Biochemist: A methionine sits in a loop at the tail of our target, just past a helix. The protein is the FAD assembly factor SdhE from Alphaproteobacteria, and the binder is a 121-residue nanobody, numbered sequentially rather than by an antibody scheme.

The target sequence is: MDNQRKRLRYQSWHRGTKELDFLLGKFFDAQEARFSSKDLTLYQQLLEEDDYDLYQWLTINASAFPKHYDCLIKRIQIFHQHKAMS

The starting nanobody is: EVQLVESGGGLVQPGGSLRLSCAASGRTSNVYLVGWFRQAPGKGRELVASILVNDGITYYPDSVEGRFTISRDNAKRMVYLQMNSLRAEDTAVYYCAALERGPGGEKRPYWGQGTQVTVSS

Modelled complex:
């Protein structure tokens, strides 16, 4: 794992709440190998957003989040939502 | 209420391909997520693919990544699973499942009856 991915993993797991740690950290651990350079850059930008906003975007399934994150946020949402099918 | 009917299962040789179909009927306007699950004898049910109906964003676990592809045709209310490079360990009953969002945000799952896929030489 390169230094950028190590930094992003640390940032994903060290948020202001356990819930947000799990939403971001679990997703990054499972999916980071599939990230392109553009994905990593966008994910880094996402991690700079306010934790309250991130929590709302990742848990409330609202279309109120910034459009340039649309695909990335939905990838995180779908990663966590298949559990509700069981 | 949502009804799901799978089709396309069968017997195939290792390395072969199959395409499963899931036909959705009933009140499907609030269905937002469709997935394929599989269950081998004596094992738990596991996710193999899912898709956000409106956006087309997909998810696959590592066990099938690169071999299986989920897709949708919203006009026909169909979801497909293309399975390539099949292996004996892919033998299972495959289920289509859907999530509906209710007015209060509740999540309601629906399941099909399943279709058998057997990979054997």

How do they meet?

Structural biologist: Every structure and every effect on binding here comes from computation, not experiment. That methionine, M85, lies against the binder's L33, F37, L99 and W111. Along the target helix, I78 meets the binder's L33, L52 and Y59. Salt bridges join binder D55 to target K74, and binder D62 and E65 to target R34.

Biochemist: Suppose the starting nanobody acquires A98->W. Which way does binding move?

Structural biologist: Downward, the prediction says. A98 in CDR3 only grazes the target's M85, and with tryptophan there the binder has no reliable placement. The large ring may not fit. The starting design stays.

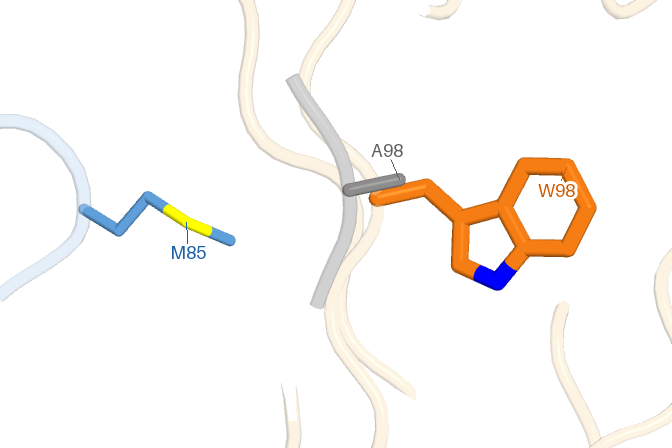
Binder mutation A98->W beside target M85, with the old side chain in gray, the new one in orange and the target in blue. In every panel, a dashed line is a polar contact in that particular model; the text counts only contacts that most of the models share.

Biochemist: Is binding better after T58->V, or not?

Structural biologist: Not better; it is predicted to be unchanged. Threonine and valine at this CDR2 position both just brush the target's I78, so trading a hydroxyl for a methyl seems to matter little. T58 stays.

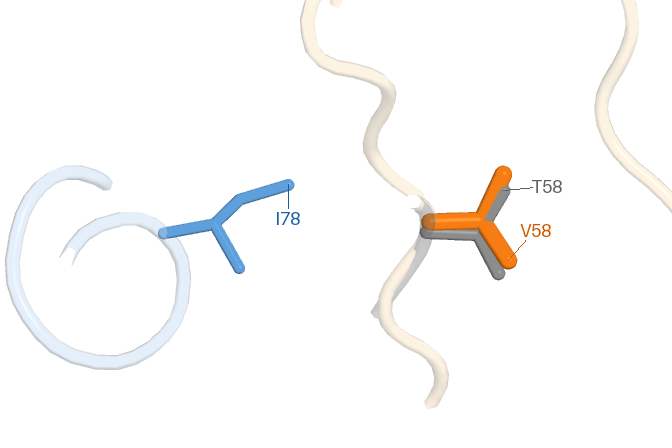
Binder mutation T58->V, with target I78.

Biochemist: I'm deciding whether to order L33->G + Y59->R. Does it bind better or worse?

Structural biologist: Far worse, as modelled, with no dependable pose. L33 in CDR1 rests on the target's I78, Q81 and M85, and Y59 in CDR2 on its Q31, I78 and F79. Glycine removes one side chain and arginine brings charge to a largely nonpolar patch. Either could be responsible.

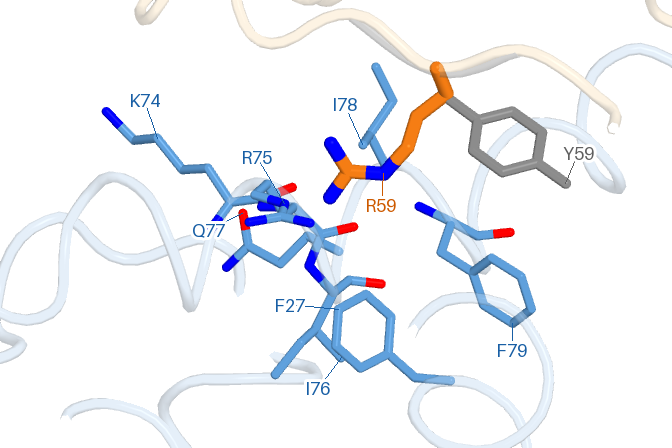
Binder mutation Y59->R, laid onto the earlier design's pose, with target residues including R75, I78 and F79.

Biochemist: Does A98->I + P109->V improve recognition of the target?

Structural biologist: No, predicted recognition worsens. Both original CDR3 residues lie at the edge of the target's M85, with P109 also near its A84. The variant cannot be placed with confidence, so crowding by the branched side chains is only a guess.

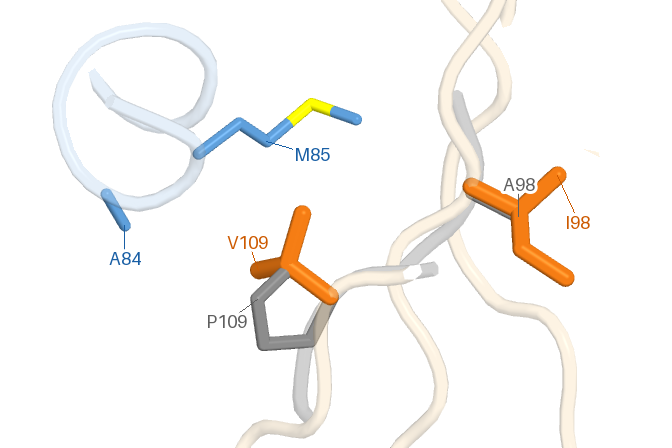
Binder mutations A98->I + P109->V, with target A84 and M85.

Biochemist: Would the Y32->Q variant bind more weakly or more strongly?

Structural biologist: Probably neither; the two are computed to be roughly equal. Y32 in CDR1 hydrogen-bonds to the target's Q81, while glutamine only skims its N61. That bond appears dispensable. The starting sequence remains the best design so far.

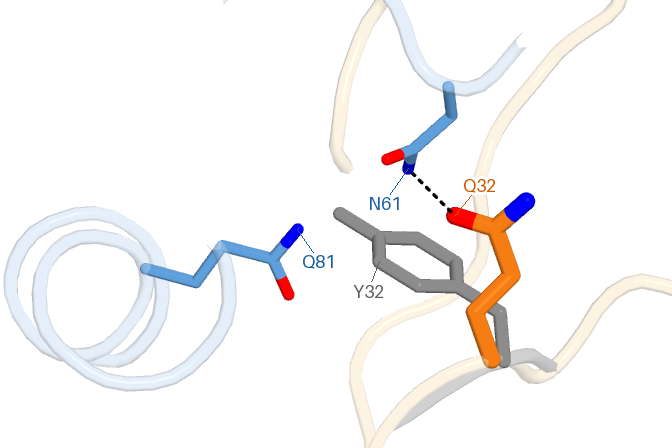
Binder mutation Y32->Q, with target N61 and Q81.

Biochemist: If it acquires G35->F, where does binding go?

Structural biologist: Upward, by prediction. G35 in CDR1 hardly reaches the target's M85, whereas phenylalanine lies against Q81, H82 and M85, plausibly filling space that glycine leaves empty. Binder S50 also gains contact with target I78. In exchange, binder L33 comes off M85, L52 comes off I78, and W111 loses its hydrogen bond to the M85 backbone. F35 is carried forward.

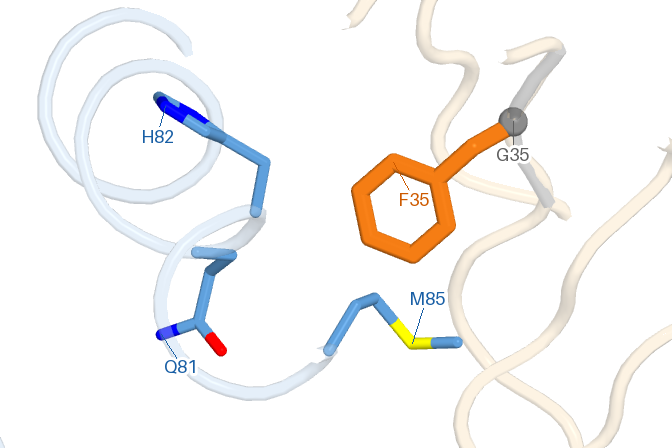
Binder mutation G35->F, with target Q81, H82 and M85.

Biochemist: On that background, is binding better after Y32->W + P109->G?

Structural biologist: No, it is modelled as about the same. Y32 now scarcely meets the target's Q81, and tryptophan settles against it. Meanwhile P109 now presses on the target's M85, and glycine gives up most of that contact. The effects could cancel or both be small. Neither mutation is kept at this step.

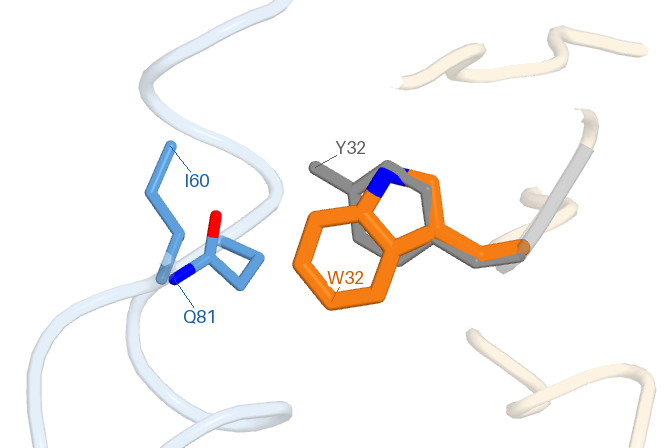
Binder mutation Y32->W, with target I60 and Q81.

Biochemist: What if I order Y32->W alone? Better or worse?

Structural biologist: Neither; expected binding is about the same. The indole again covers the target's Q81 more than tyrosine does, without evident benefit, so Y32 stays. This also suggests that P109->G does little in the previous step.

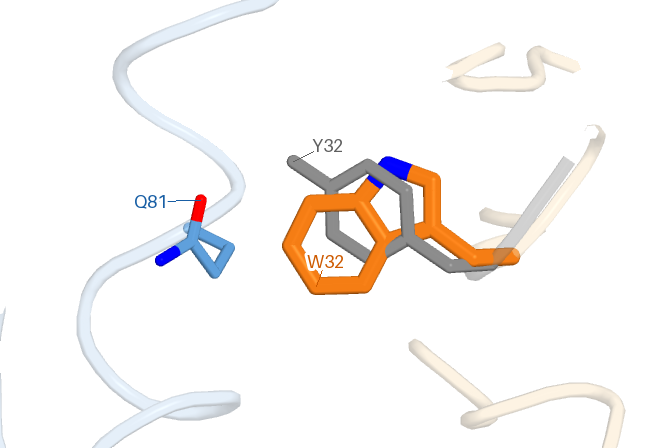
Binder mutation Y32->W, with target Q81.

Biochemist: Does Y32->F + R101->K give improved recognition?

Structural biologist: No, computed recognition is unaffected. Phenylalanine loses tyrosine's faint contact with the target's Q81 and finds no lasting replacement. At CDR3 position 101, arginine and lysine both merely graze the target's N61. Both positions look peripheral, and the pair is set aside.

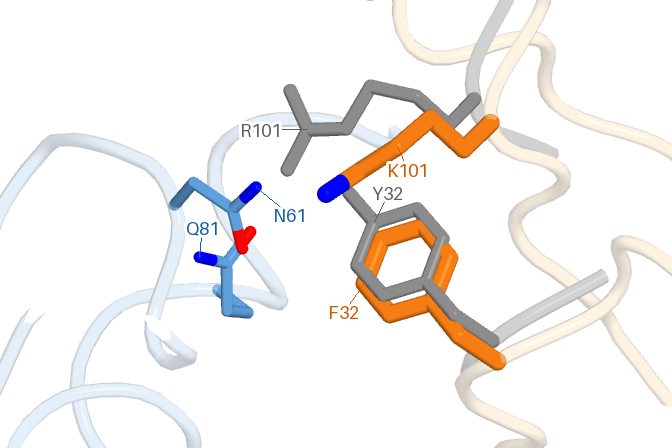
Binder mutations Y32->F + R101->K, with target N61 and Q81.

Biochemist: Would L33->I + P109->G bind more weakly than the best design so far, or more strongly?

Structural biologist: Much more strongly, the prediction says. Isoleucine meets the target's I78 and Q81 just as leucine does, and glycine eases away from its M85. Elsewhere, binder L52 regains target I78 and binder A97 reaches M85. Binder I57 leaves target C71, and binder D55 is no longer close to the like charge of target D70.

Since P109->G looks neutral alongside Y32->W, I suspect that isoleucine's branched shape seats better on the helix. But L33->I is not isolated, and the contacts don't fully explain so large a gain. Both mutations are carried forward with F35.

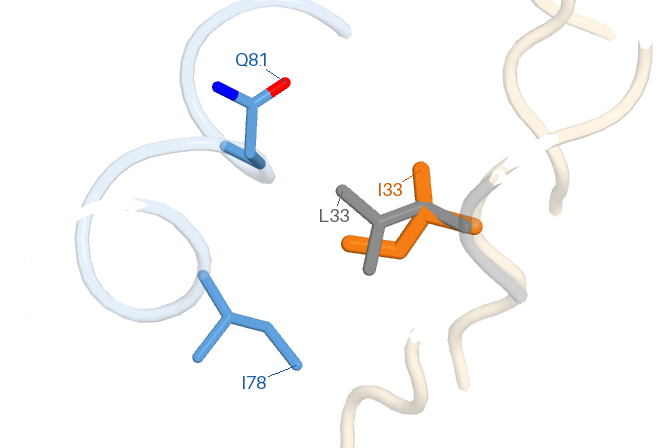
Binder mutation L33->I, with target I78 and Q81.

Biochemist: Imagine this design acquires Y59->L + Y110->M. Which direction does binding take?

Structural biologist: Downward, as computed. Leucine keeps tyrosine's target partners, Q31, I78 and F79, and adds R75. CDR3 position 110 stays marginal to the target's M85. Binder I57 and Y60 gain contacts, while A97 loses its own with M85. A flat ring may suit this patch better than leucine does, though the two mutations can't be separated. Both are dropped.

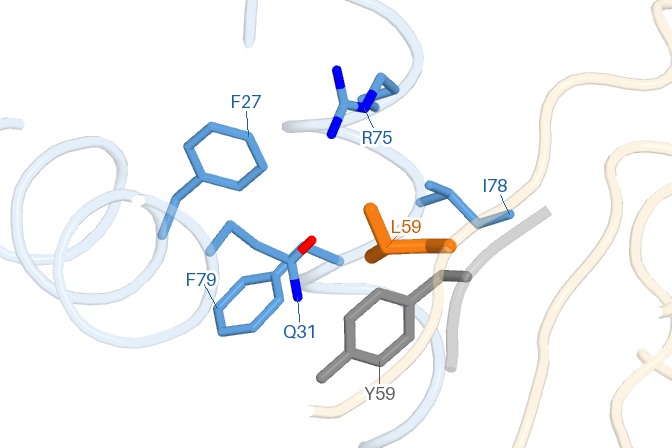
Binder mutation Y59->L, with target F27, Q31, R75, I78 and F79.

Biochemist: Is binding better after A98->Y, or not?

Structural biologist: It's predicted to be worse. Tyrosine, like alanine, has only a glancing contact with the target's M85, so the contacts don't explain the drop. With tryptophan and isoleucine also appearing in poorer variants, I infer that this position prefers something small.

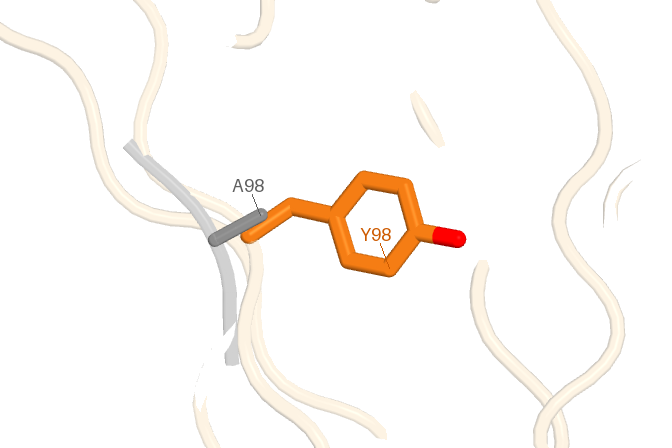
Binder mutation A98->Y, with no target residue near enough to be drawn.

Biochemist: I'm considering ordering F35->L + Y59->M. Is it better or worse than the best design so far?

Structural biologist: Far worse; modelled binding drops steeply. L35 retains the target's H82 and M85 but loses Q81, and M59 retains the target's I78 and F79 but loses Q31. Binder I57 picks up target C71. Each flexible replacement seems to cover less than the ring it displaces, but their shares of the loss are unknown.

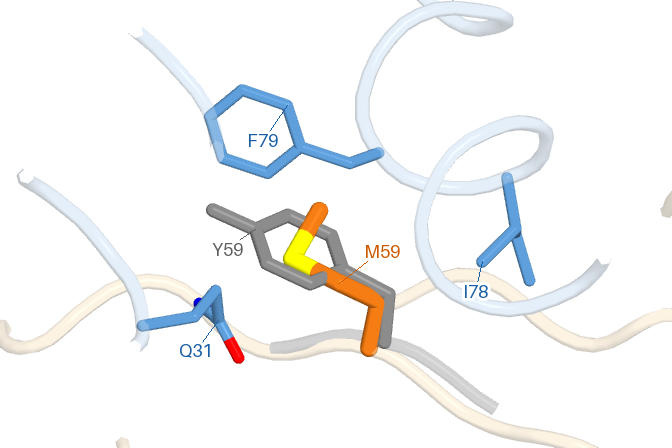
Binder mutation Y59->M, with target Q31, I78 and F79.

Biochemist: Does T58->I + Y59->K confer better recognition?

Structural biologist: No, predicted recognition is far worse, and no trustworthy pose emerges. T58 only skirts the target's I78, whereas Y59 lies across Q31, I78 and F79. As with arginine, I suspect that a positive charge is unwelcome on that patch, close to the target's R75, although the binder's I58 may contribute.

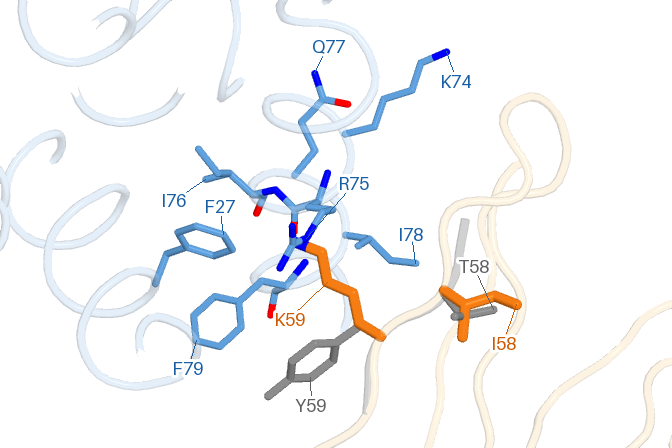
Binder mutations T58->I + Y59->K, laid onto the earlier design's pose, with target residues including R75, I78 and F79.

Biochemist: Would T58->N make binding weaker or stronger?

Structural biologist: Probably neither; it is expected to be roughly equal. Asparagine brushes the target's I78 as lightly as threonine does, and T58 stays. Binder D55 comes near target D70 again, so that repulsion alone seems to cost little.

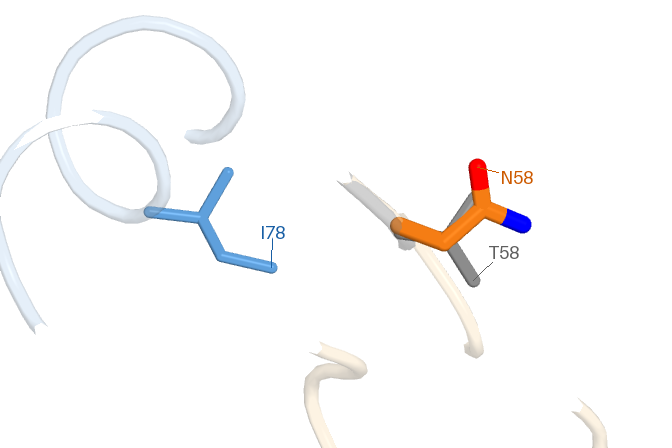
Binder mutation T58->N, with target I78.

Biochemist: Say the best design so far acquires Y32->W + I57->M. Which way does binding move?

Structural biologist: Downward, in the prediction. Tryptophan replaces Y32's hydrogen bond to the target's Q81 with packing. In CDR2, I57 rests on the target's K74, and methionine extends to C71 and R75 too. However, binder A97 loses target M85, and binder D55 approaches target D70. Tryptophan's earlier neutrality points toward methionine, but the background differs, so that is uncertain. Neither is kept.

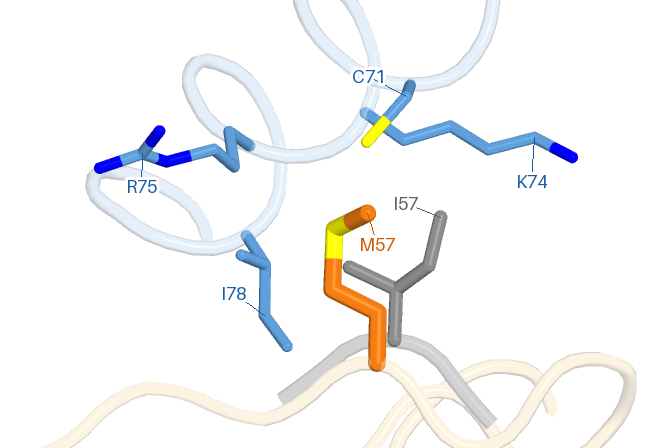
Binder mutation I57->M, with target C71, K74, R75 and I78.

Biochemist: Is binding better after I33->L + F35->G, or not?

Structural biologist: It's computed to be far worse. Leucine keeps the target's I78 and Q81 and adds M85, and binder I57 gains target C71 and R75. But glycine gives up the ring's packing against Q81, H82 and M85. This variant is the starting sequence with only P109->G, which suggests that the gains depend on positions 33 and 35.

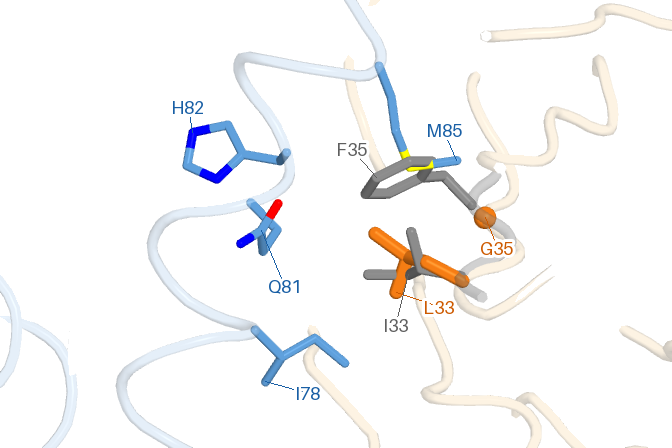
Binder mutations I33->L + F35->G, with target I78, Q81, H82 and M85.

Biochemist: Which design comes out best overall?

Structural biologist: The one carrying L33->I + G35->F + P109->G. It is predicted to bind far better than the start, with moderate confidence in the modelled interface.

Its sequence is: EVQLVESGGGLVQPGGSLRLSCAASGRTSNVYIVFWFRQAPGKGRELVASILVNDGITYYPDSVEGRFTISRDNAKRMVYLQMNSLRAEDTAVYYCAALERGPGGEKRGYWGQGTQVTVSS

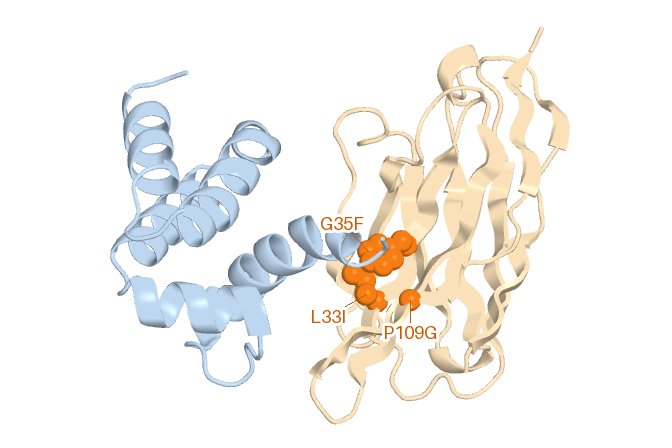
The whole final complex, with the target in pale blue, the binder in pale orange and side chains that differ from the start as orange spheres.

Biochemist: So what does this target want from a binder?

Structural biologist: The predictions favor well-fitted nonpolar side chains along its last helix and tail. That means phenylalanine at binder position 35 against the target's Q81, H82 and M85, probably isoleucine at 33 against I78 and Q81, and tyrosine at 59 across Q31, I78 and F79. Every variant replacing that tyrosine fares worse, though each carries a second mutation.

Around this core, binder F37, A97, L99 and W111 surround target M85, while the binder's acidic D55, D62 and E65 pair with target K74 and R34. No step tests those residues. Binder positions 32 and 58 tolerate the single mutations tried.

The predictions argue against bulk at binder position 98, glycine at 33 or 35, and positive charge or loss of the ring at 59. They also give no automatic reward for touching more of the target, as the variants with leucine at 59 and methionine at 57 show.